# Fitting a minibinder to a DUF3237 protein

The binder covers a patch of strands and loops on a DUF3237 domain-containing protein from Myxococcia, where nonpolar side chains lie among charged and polar ones. It is a helical minibinder of 93 residues and meets this surface mainly through its second helix. All structures and outcomes here are computed predictions, and none comes from an experiment.

Target sequence: MAAGRVGVASLRDSGREEETMEPLELVPLCKAFIQVDQTIALERTPTGSLLIGELVDSVWEGERFSLRQRGRAAGDWLDVAPDGTARVDVRLTLESDEGALVFVQYTGRTNLETGAAYTCPQFRTGASGLEWLNRVQAVAKGHFDAETMTVTYPEIFEMR

Starting binder: SELESLARQARTLERAFRQAERDEENGDGAHATLPIQEIVYMSLKRRFERFKAENDVDPDSPAGRLAREVERELDKLLRLIERLERLRDRRRR

The two are predicted to dock like this:
């Protein structure tokens, strides 16, 4: 099916190259900070261990918004296979000073030995002026610091 | 109470560390077990330090005795973590 679309002359020498999909661009979106508090470990489940972290504070700041965690219905479900392969699944709600609400979901991979995290945030909001967030796919590299129980994303990028 | 919860969770974690030590000695240790348990330990430690910073506990009260119990358990857990790390390092050289 997709092969039938190639009939446009996608040639290197002219504007036809521009009829192909443009290269992926990563554009700065925000930085983020997450504070973890209580953790619960379920070990020896059929698929390995599940570590659940309660998130108690979070700040997401960029040029186009400044948001802080609203409420305590927020968590990180870390699914860890016996070989150490770890998947995160994070959900939290953020709020602006004006009361705009943004729900964040992300999944990713983390290295438990180094604290590195590679994640792909998505956003959901009905807030006026932030509707564009609903169409953003983001990616980020972050770090979990076990001494402070914090996750930091120095830069989160939107894909374009 | 927060102190009672911390004490119970620390004792539960101690049992998990002792089992992980037995598993490692028998060659049955999983790569992820120690890092997960260390994260739980750090969570407990952070919660206890926050509790102490936010509360002035009379050392001669029942809460004072419980706080000392929590501190002793956390110290024990740290020593178990260090011993387990050394055990795993010797087997992985």
């Amino acid at each position: 099916m997709a092969a039938g679309r190639v009939g446009v002359a996608s040639l290197r020498d002219s504007g036809r190259e521009e009829e192909t999909m443009e290269p992926l661009e990563l554009v700065p979106l925000c930085k983020a900070f997450i504070q973890v508090d209580q953790t619960i470990a379920l070990e020896r489940t059929p698929t390995g261990s599940l570590l659940i972290g309660e998130l108690v504070d979070s700040v997401w700041e960029g040029e186009r918004f400044s948001l802080r965690q609203r409420g305590r219905a927020a968590g990180d479900w870390l699914d860890v296979a016996p070989d150490g392969t770890a998947r995160v699944d994070v959900r939290l709600t953020l709020e602006s000073d004006e009361g705009a609400l943004v729900f964040v979901q992300y999944t990713g991979r983390t290295n438990l030995e180094t604290g590195a995290a590679y994640t792909c945030p998505q956003f959901r909001t009905g807030a006026s002026g932030l509707e564009w967030l609903n169409r953003v796919q983001a990616v980020a590299k972050g770090h979990f610091d076990a001494e402070t129980m914090t996750v930091t994303y120095p830069e989160i990028f939107e894909m374009r | 109470s927060e102190l009672e919860s911390l004490a119970r969770q620390a004792r539960t974690l101690e049992r998990a560390f002792r089992q992980a030590e037995r598993d490692e000695e028998n060659g049955d240790g999983a790569h992820a077990t120690l890092p997960i348990q260390e994260i739980v330990y750090m969570s407990l430690k952070r919660r206890f330090e926050r509790f102490k910073a936010e509360n002035d506990v009379d050392p001669d009260s029942p809460a004072g005795r419980l706080a000392r119990e929590v501190e002793r358990e956390l110290d024990k857990l740290l020593r178990l973590i260090e011993r387990l790390e050394r055990l795993r390092d010797r087997r992985r050289r």

Each round makes its changes in the best design so far and is judged against it. Residues belong to the binder unless marked as the target's.

## H31L/P35L

What do two leucines early in helix 2 do? They come out ahead in the prediction and are kept. H31 only grazes target P82, whereas L31 rests on target D83 and G84. L35 meets target L112 just as the proline does, but may suit a helix better. Either change could be responsible.

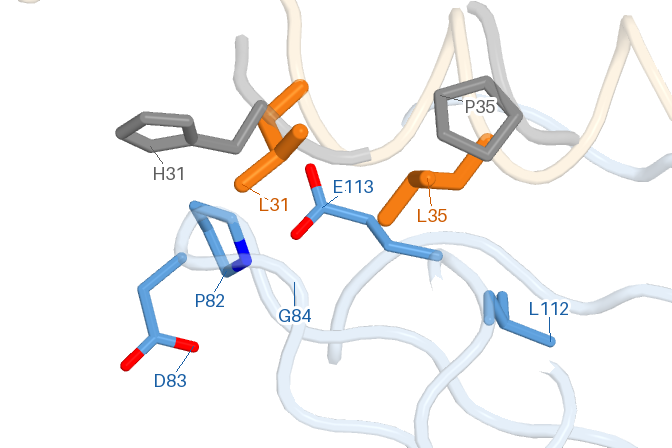
H31L/P35L near target P82, D83, G84 and L112, with old side chains gray, new ones orange and target residues blue. Dashes in these pictures mark polar contacts in a single prediction; the description keeps to bonds found in a majority of the models.

## A32G/Q37N

Does shortening two side chains in helix 2 matter? It is expected to help, and both changes carry forward. Where A32 leans on target P82, G32 and its neighbor L31 form backbone-to-backbone hydrogen bonds with it, perhaps because glycine allows a closer approach. Q37's hydrogen bond to target E43 fades to a slight contact in this model.

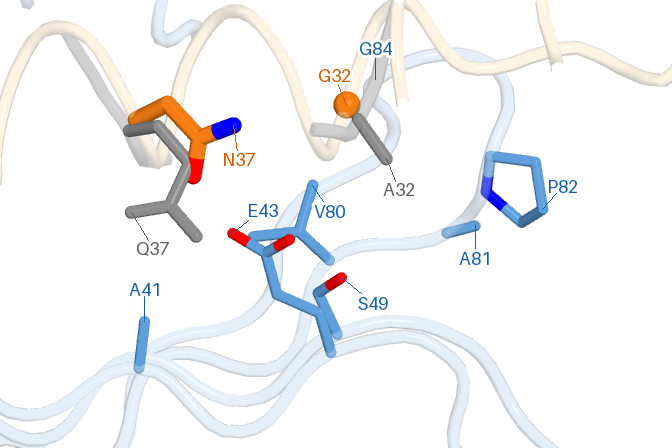
A32G/Q37N beside target E43, V80 and P82.

## A30T/E73Q

How about changing a loop and helix 3 together? The pair ranks better and joins the best design so far. T30 settles against target P82, which alanine hardly reaches, while position 73 has no lasting target contact in either form. Elsewhere, I39 gains target L112 and S43 gains a hydrogen bond to target T39, though T33 and I36 lose contacts.

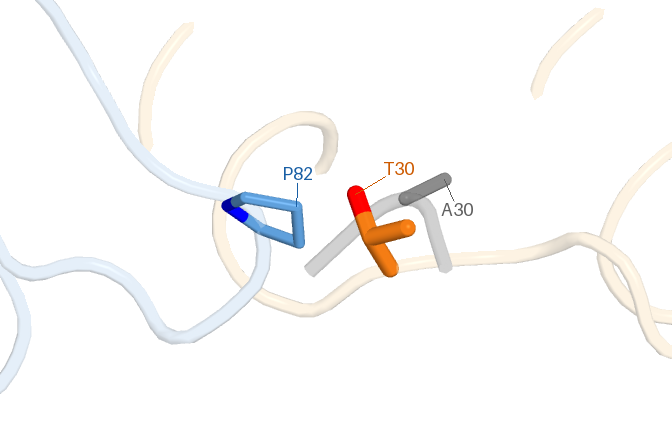
A30T next to target P82.

## I36V/R50L

What follows from trimming I36 and removing the charge at 50? The ranking stays about level, so neither change is kept. V36 retains I36's contact with target V80 and adds target S49 and L51, while L50 gives up the salt bridge to target D37. The effects may cancel, or both may be small.

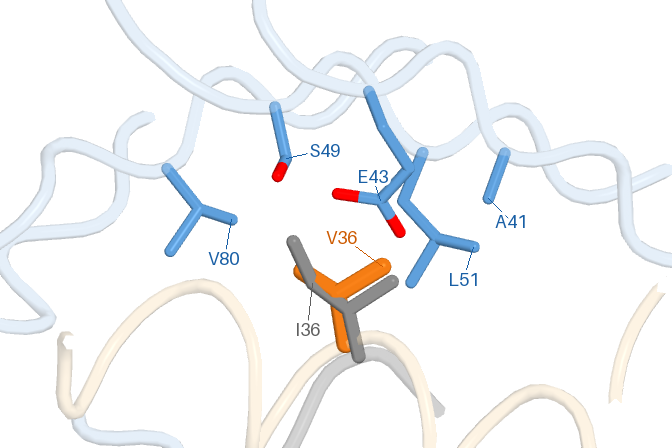
I36V among target S49, L51 and V80.

## R46F/R47Q

Can phenylalanine and glutamine replace adjacent arginines in helix 2? This design ranks worse and is dropped. F46 lies against target T148 and M149 but lacks R46's salt bridge to target D37 and its contact with target Q35. Q47 keeps target Q38 and loses target D37. That acidic residue probably favors a positive partner.

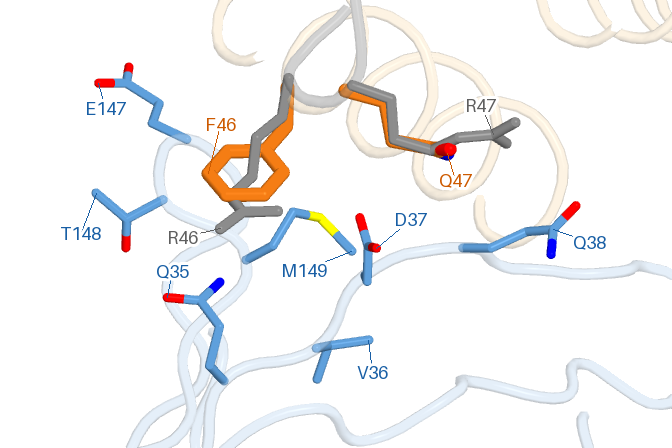
R46F/R47Q with target D37, Q38, T148 and M149.

## G32S/V40A

How do serine at 32 and alanine at 40 fare? They fall far behind in the prediction. S32 preserves the backbone bond to target P82 and adds packing there and on target V80. Position 40 makes only glancing contact either way, but S43 loses its hold on target T39, which may reflect a shifted helix.

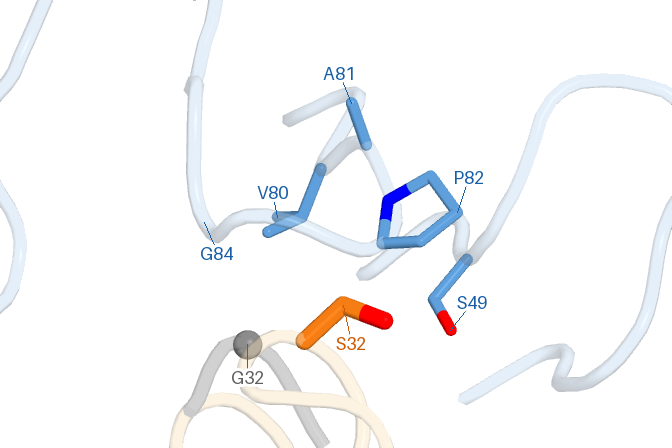
G32S beside target V80 and P82.

## D23E/R47Q

What if a longer acid in helix 1 accompanies glutamine at 47? The prediction hardly moves, and the pair is set aside. E23 forms a salt bridge to target R44, which D23 lacks in the best design so far, and Q47 again loses target D37. An added salt bridge does not guarantee a better design.

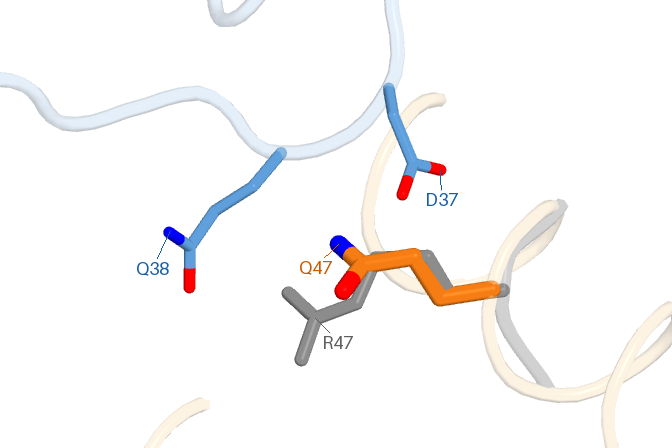
R47Q near target D37 and Q38.

## G32A/S43M

Is there room for larger side chains at 32 and 43? Together they are expected to hurt. A32 retains the backbone bond to target P82. M43 touches target Q38, T39 and M149 but lacks serine's hydrogen bond to target T39. That loss is a plausible cause, though the returning alanine may contribute.

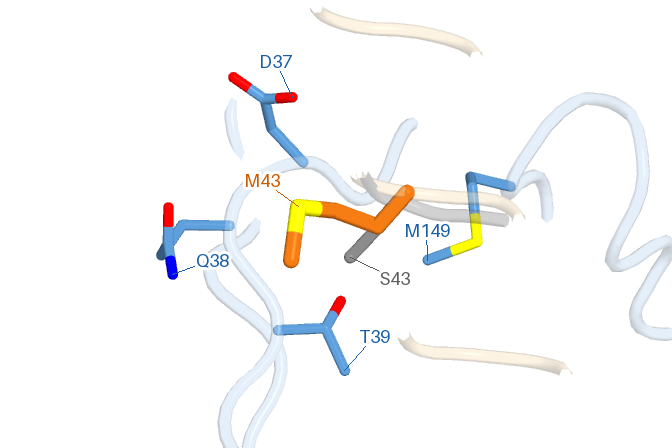
S43M with target Q38, T39 and M149.

## R47Q/R50K

What happens when the arginines at 47 and 50 are both replaced? The design ranks about the same and is not adopted. Both positions let go of target D37, while R46 keeps its salt bridge. This suggests that R46 matters most of the three arginines.

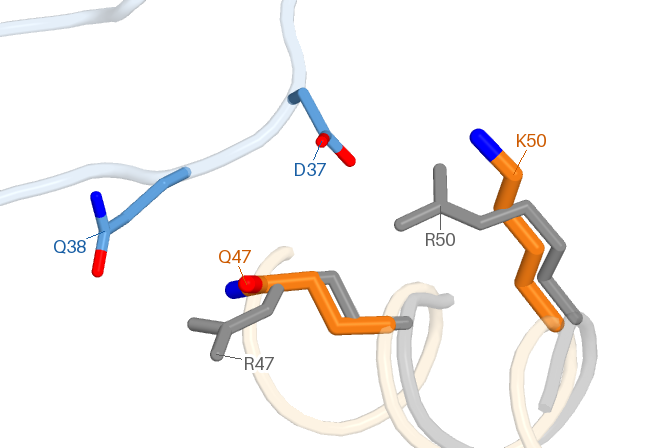
R47Q/R50K alongside target D37 and Q38.

## I36T/V40W

Do threonine and tryptophan suit the middle of helix 2? They rank far worse. Position 36 trades target V80 for target S49 and L51, and W40 rests on target A41, which valine only brushes. A polar group near nonpolar residues may be costly, as may tryptophan's bulk, but this round cannot separate them.

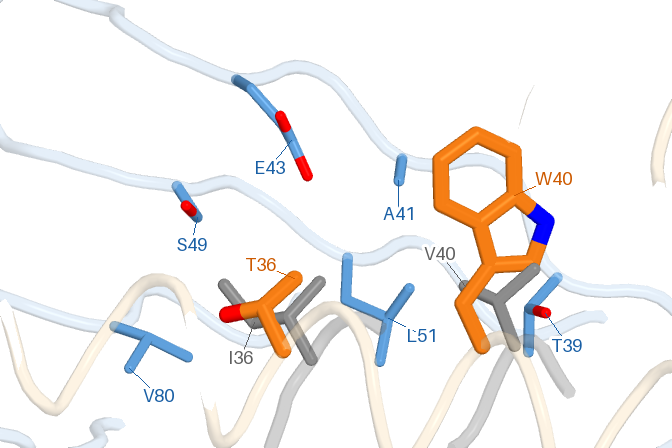
I36T/V40W among target A41, S49, L51 and V80.

## L35M/S43H

What about methionine at 35 with histidine at 43? The pair is expected to hurt badly. M35 keeps leucine's partners, target L112 and E113. H43 hydrogen-bonds to the backbone of target D37 in place of target T39, and R46 loses its salt bridge. The ring may be disturbing this polar cluster.

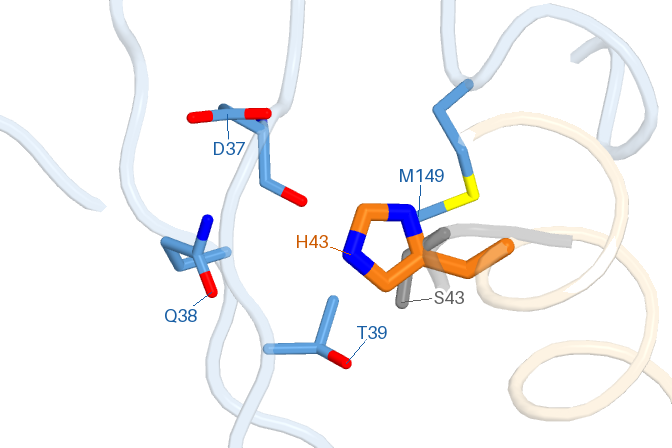
S43H beside target D37, T39 and M149.

## I39L/R46I

How does the design respond to leucine at 39 and isoleucine at 46? It comes out far behind in the prediction. Like I39, L39 sits against target L51, L112 and F144. I46 touches target T148 and M149 but forfeits target Q35 and D37. The missing salt bridge seems the likelier cause, although shape at 39 could also matter.

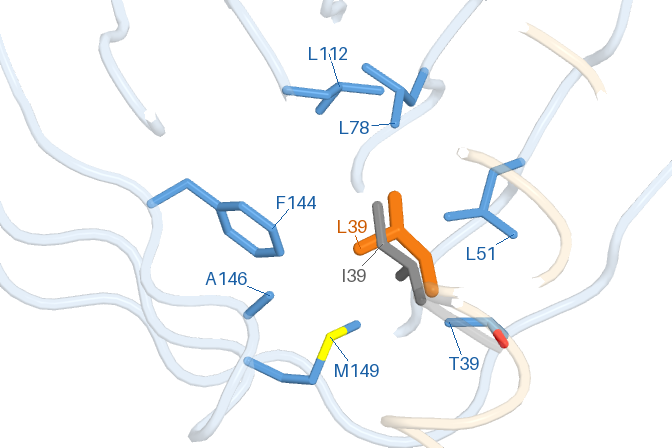
I39L among target L51, L112 and F144.

## T33Y/I39K

Where do tyrosine at 33 and lysine at 39 leave the design? It ranks much worse. Y33 turns a faint contact with target E43 into a hydrogen bond and also reaches target R44. K39 loses target L112 and lies among target L51, L78 and F144, nonpolar surroundings that probably accommodate its charge poorly.

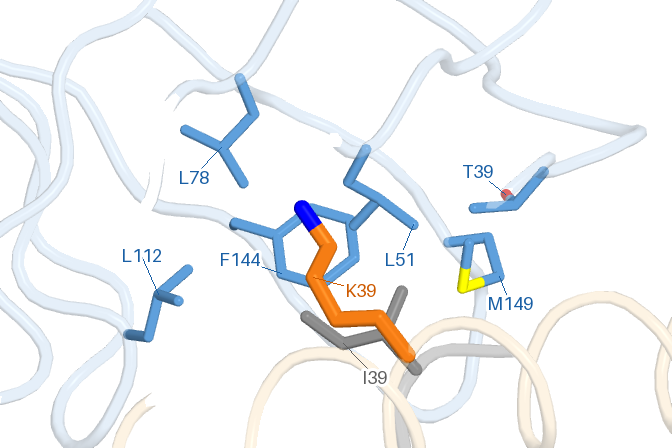
I39K with target L51, L78 and F144.

## S43W/R46N

Can 43 grow while 46 shrinks? The prediction puts this pair far behind. W43 spreads over target D37, Q38, T39 and M149, exchanging serine's hydrogen bond for one to the backbone of target D37. N46 scarcely reaches the target and makes no salt bridge. Broader packing apparently cannot replace the original polar contacts.

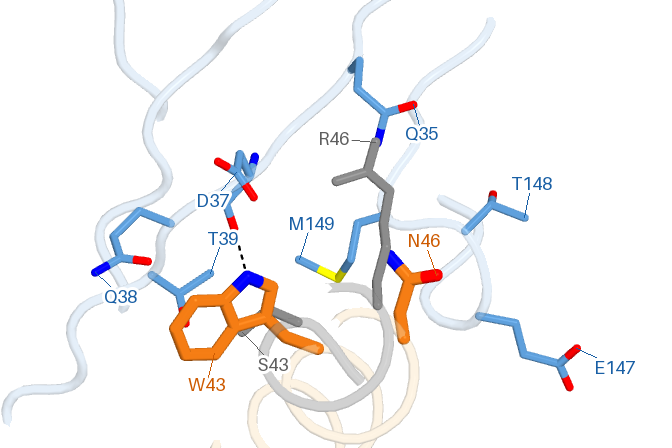
S43W/R46N near target D37, Q38, T39 and M149.

## Q19W/N37K

What comes of tryptophan in helix 1 and lysine at 37? They are expected to hurt a great deal. Position 19 only skims target R44 before and after. N37, which hydrogen-bonds to target E43 in the best design so far, gives way to a lysine that forms a salt bridge there. These contacts do not explain the drop.

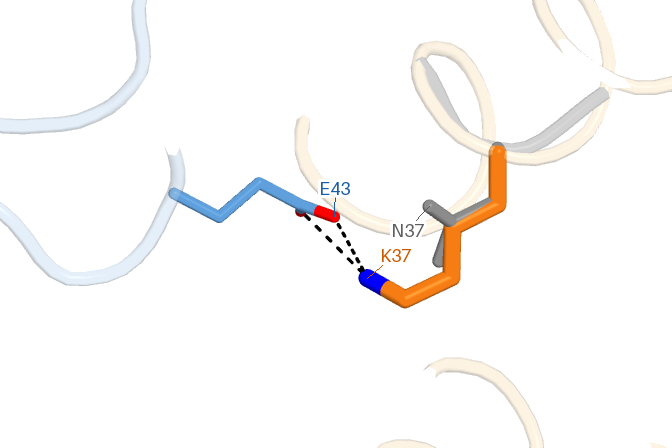
N37K next to target E43.

## H31L/P35L/A32G/Q37N/A30T/E73Q

Which design is best overall? The one combining the changes of the first three rounds. It ranks far better than the start, and its interface is predicted with confidence.

Final binder: SELESLARQARTLERAFRQAERDEENGDGTLGTLLINEIVYMSLKRRFERFKAENDVDPDSPAGRLAREVERQLDKLLRLIERLERLRDRRRR

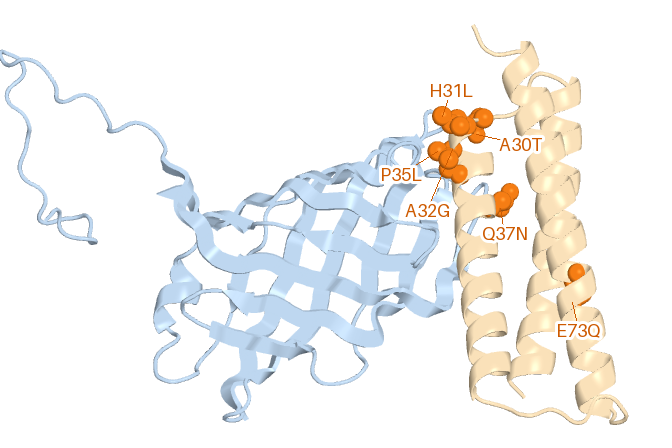
The final complex, with the target pale blue, the binder pale orange and side chains that differ from the start as orange spheres.

What does this target want from a binder? Since changes come in pairs, preferences at single positions are inferences. The predictions favor a close fit to the target's P82 loop, through threonine at 30, leucine at 31 and glycine at 32. They favor nonpolar side chains next: L35 on target L112, I36 on target V80, and I39 among target L51, L112 and F144. Farther along, they favor a small hydrogen-bonding serine at 43 for target T39 and arginine at 46 for target D37, while 47 and 50 appear more tolerant.

Designs rank worse when they include a charge at 39, bulk at 43 or an uncharged residue at 46. The pairs G32S/V40A, I36T/V40W and Q19W/N37K are also disfavored, even though each adds contacts.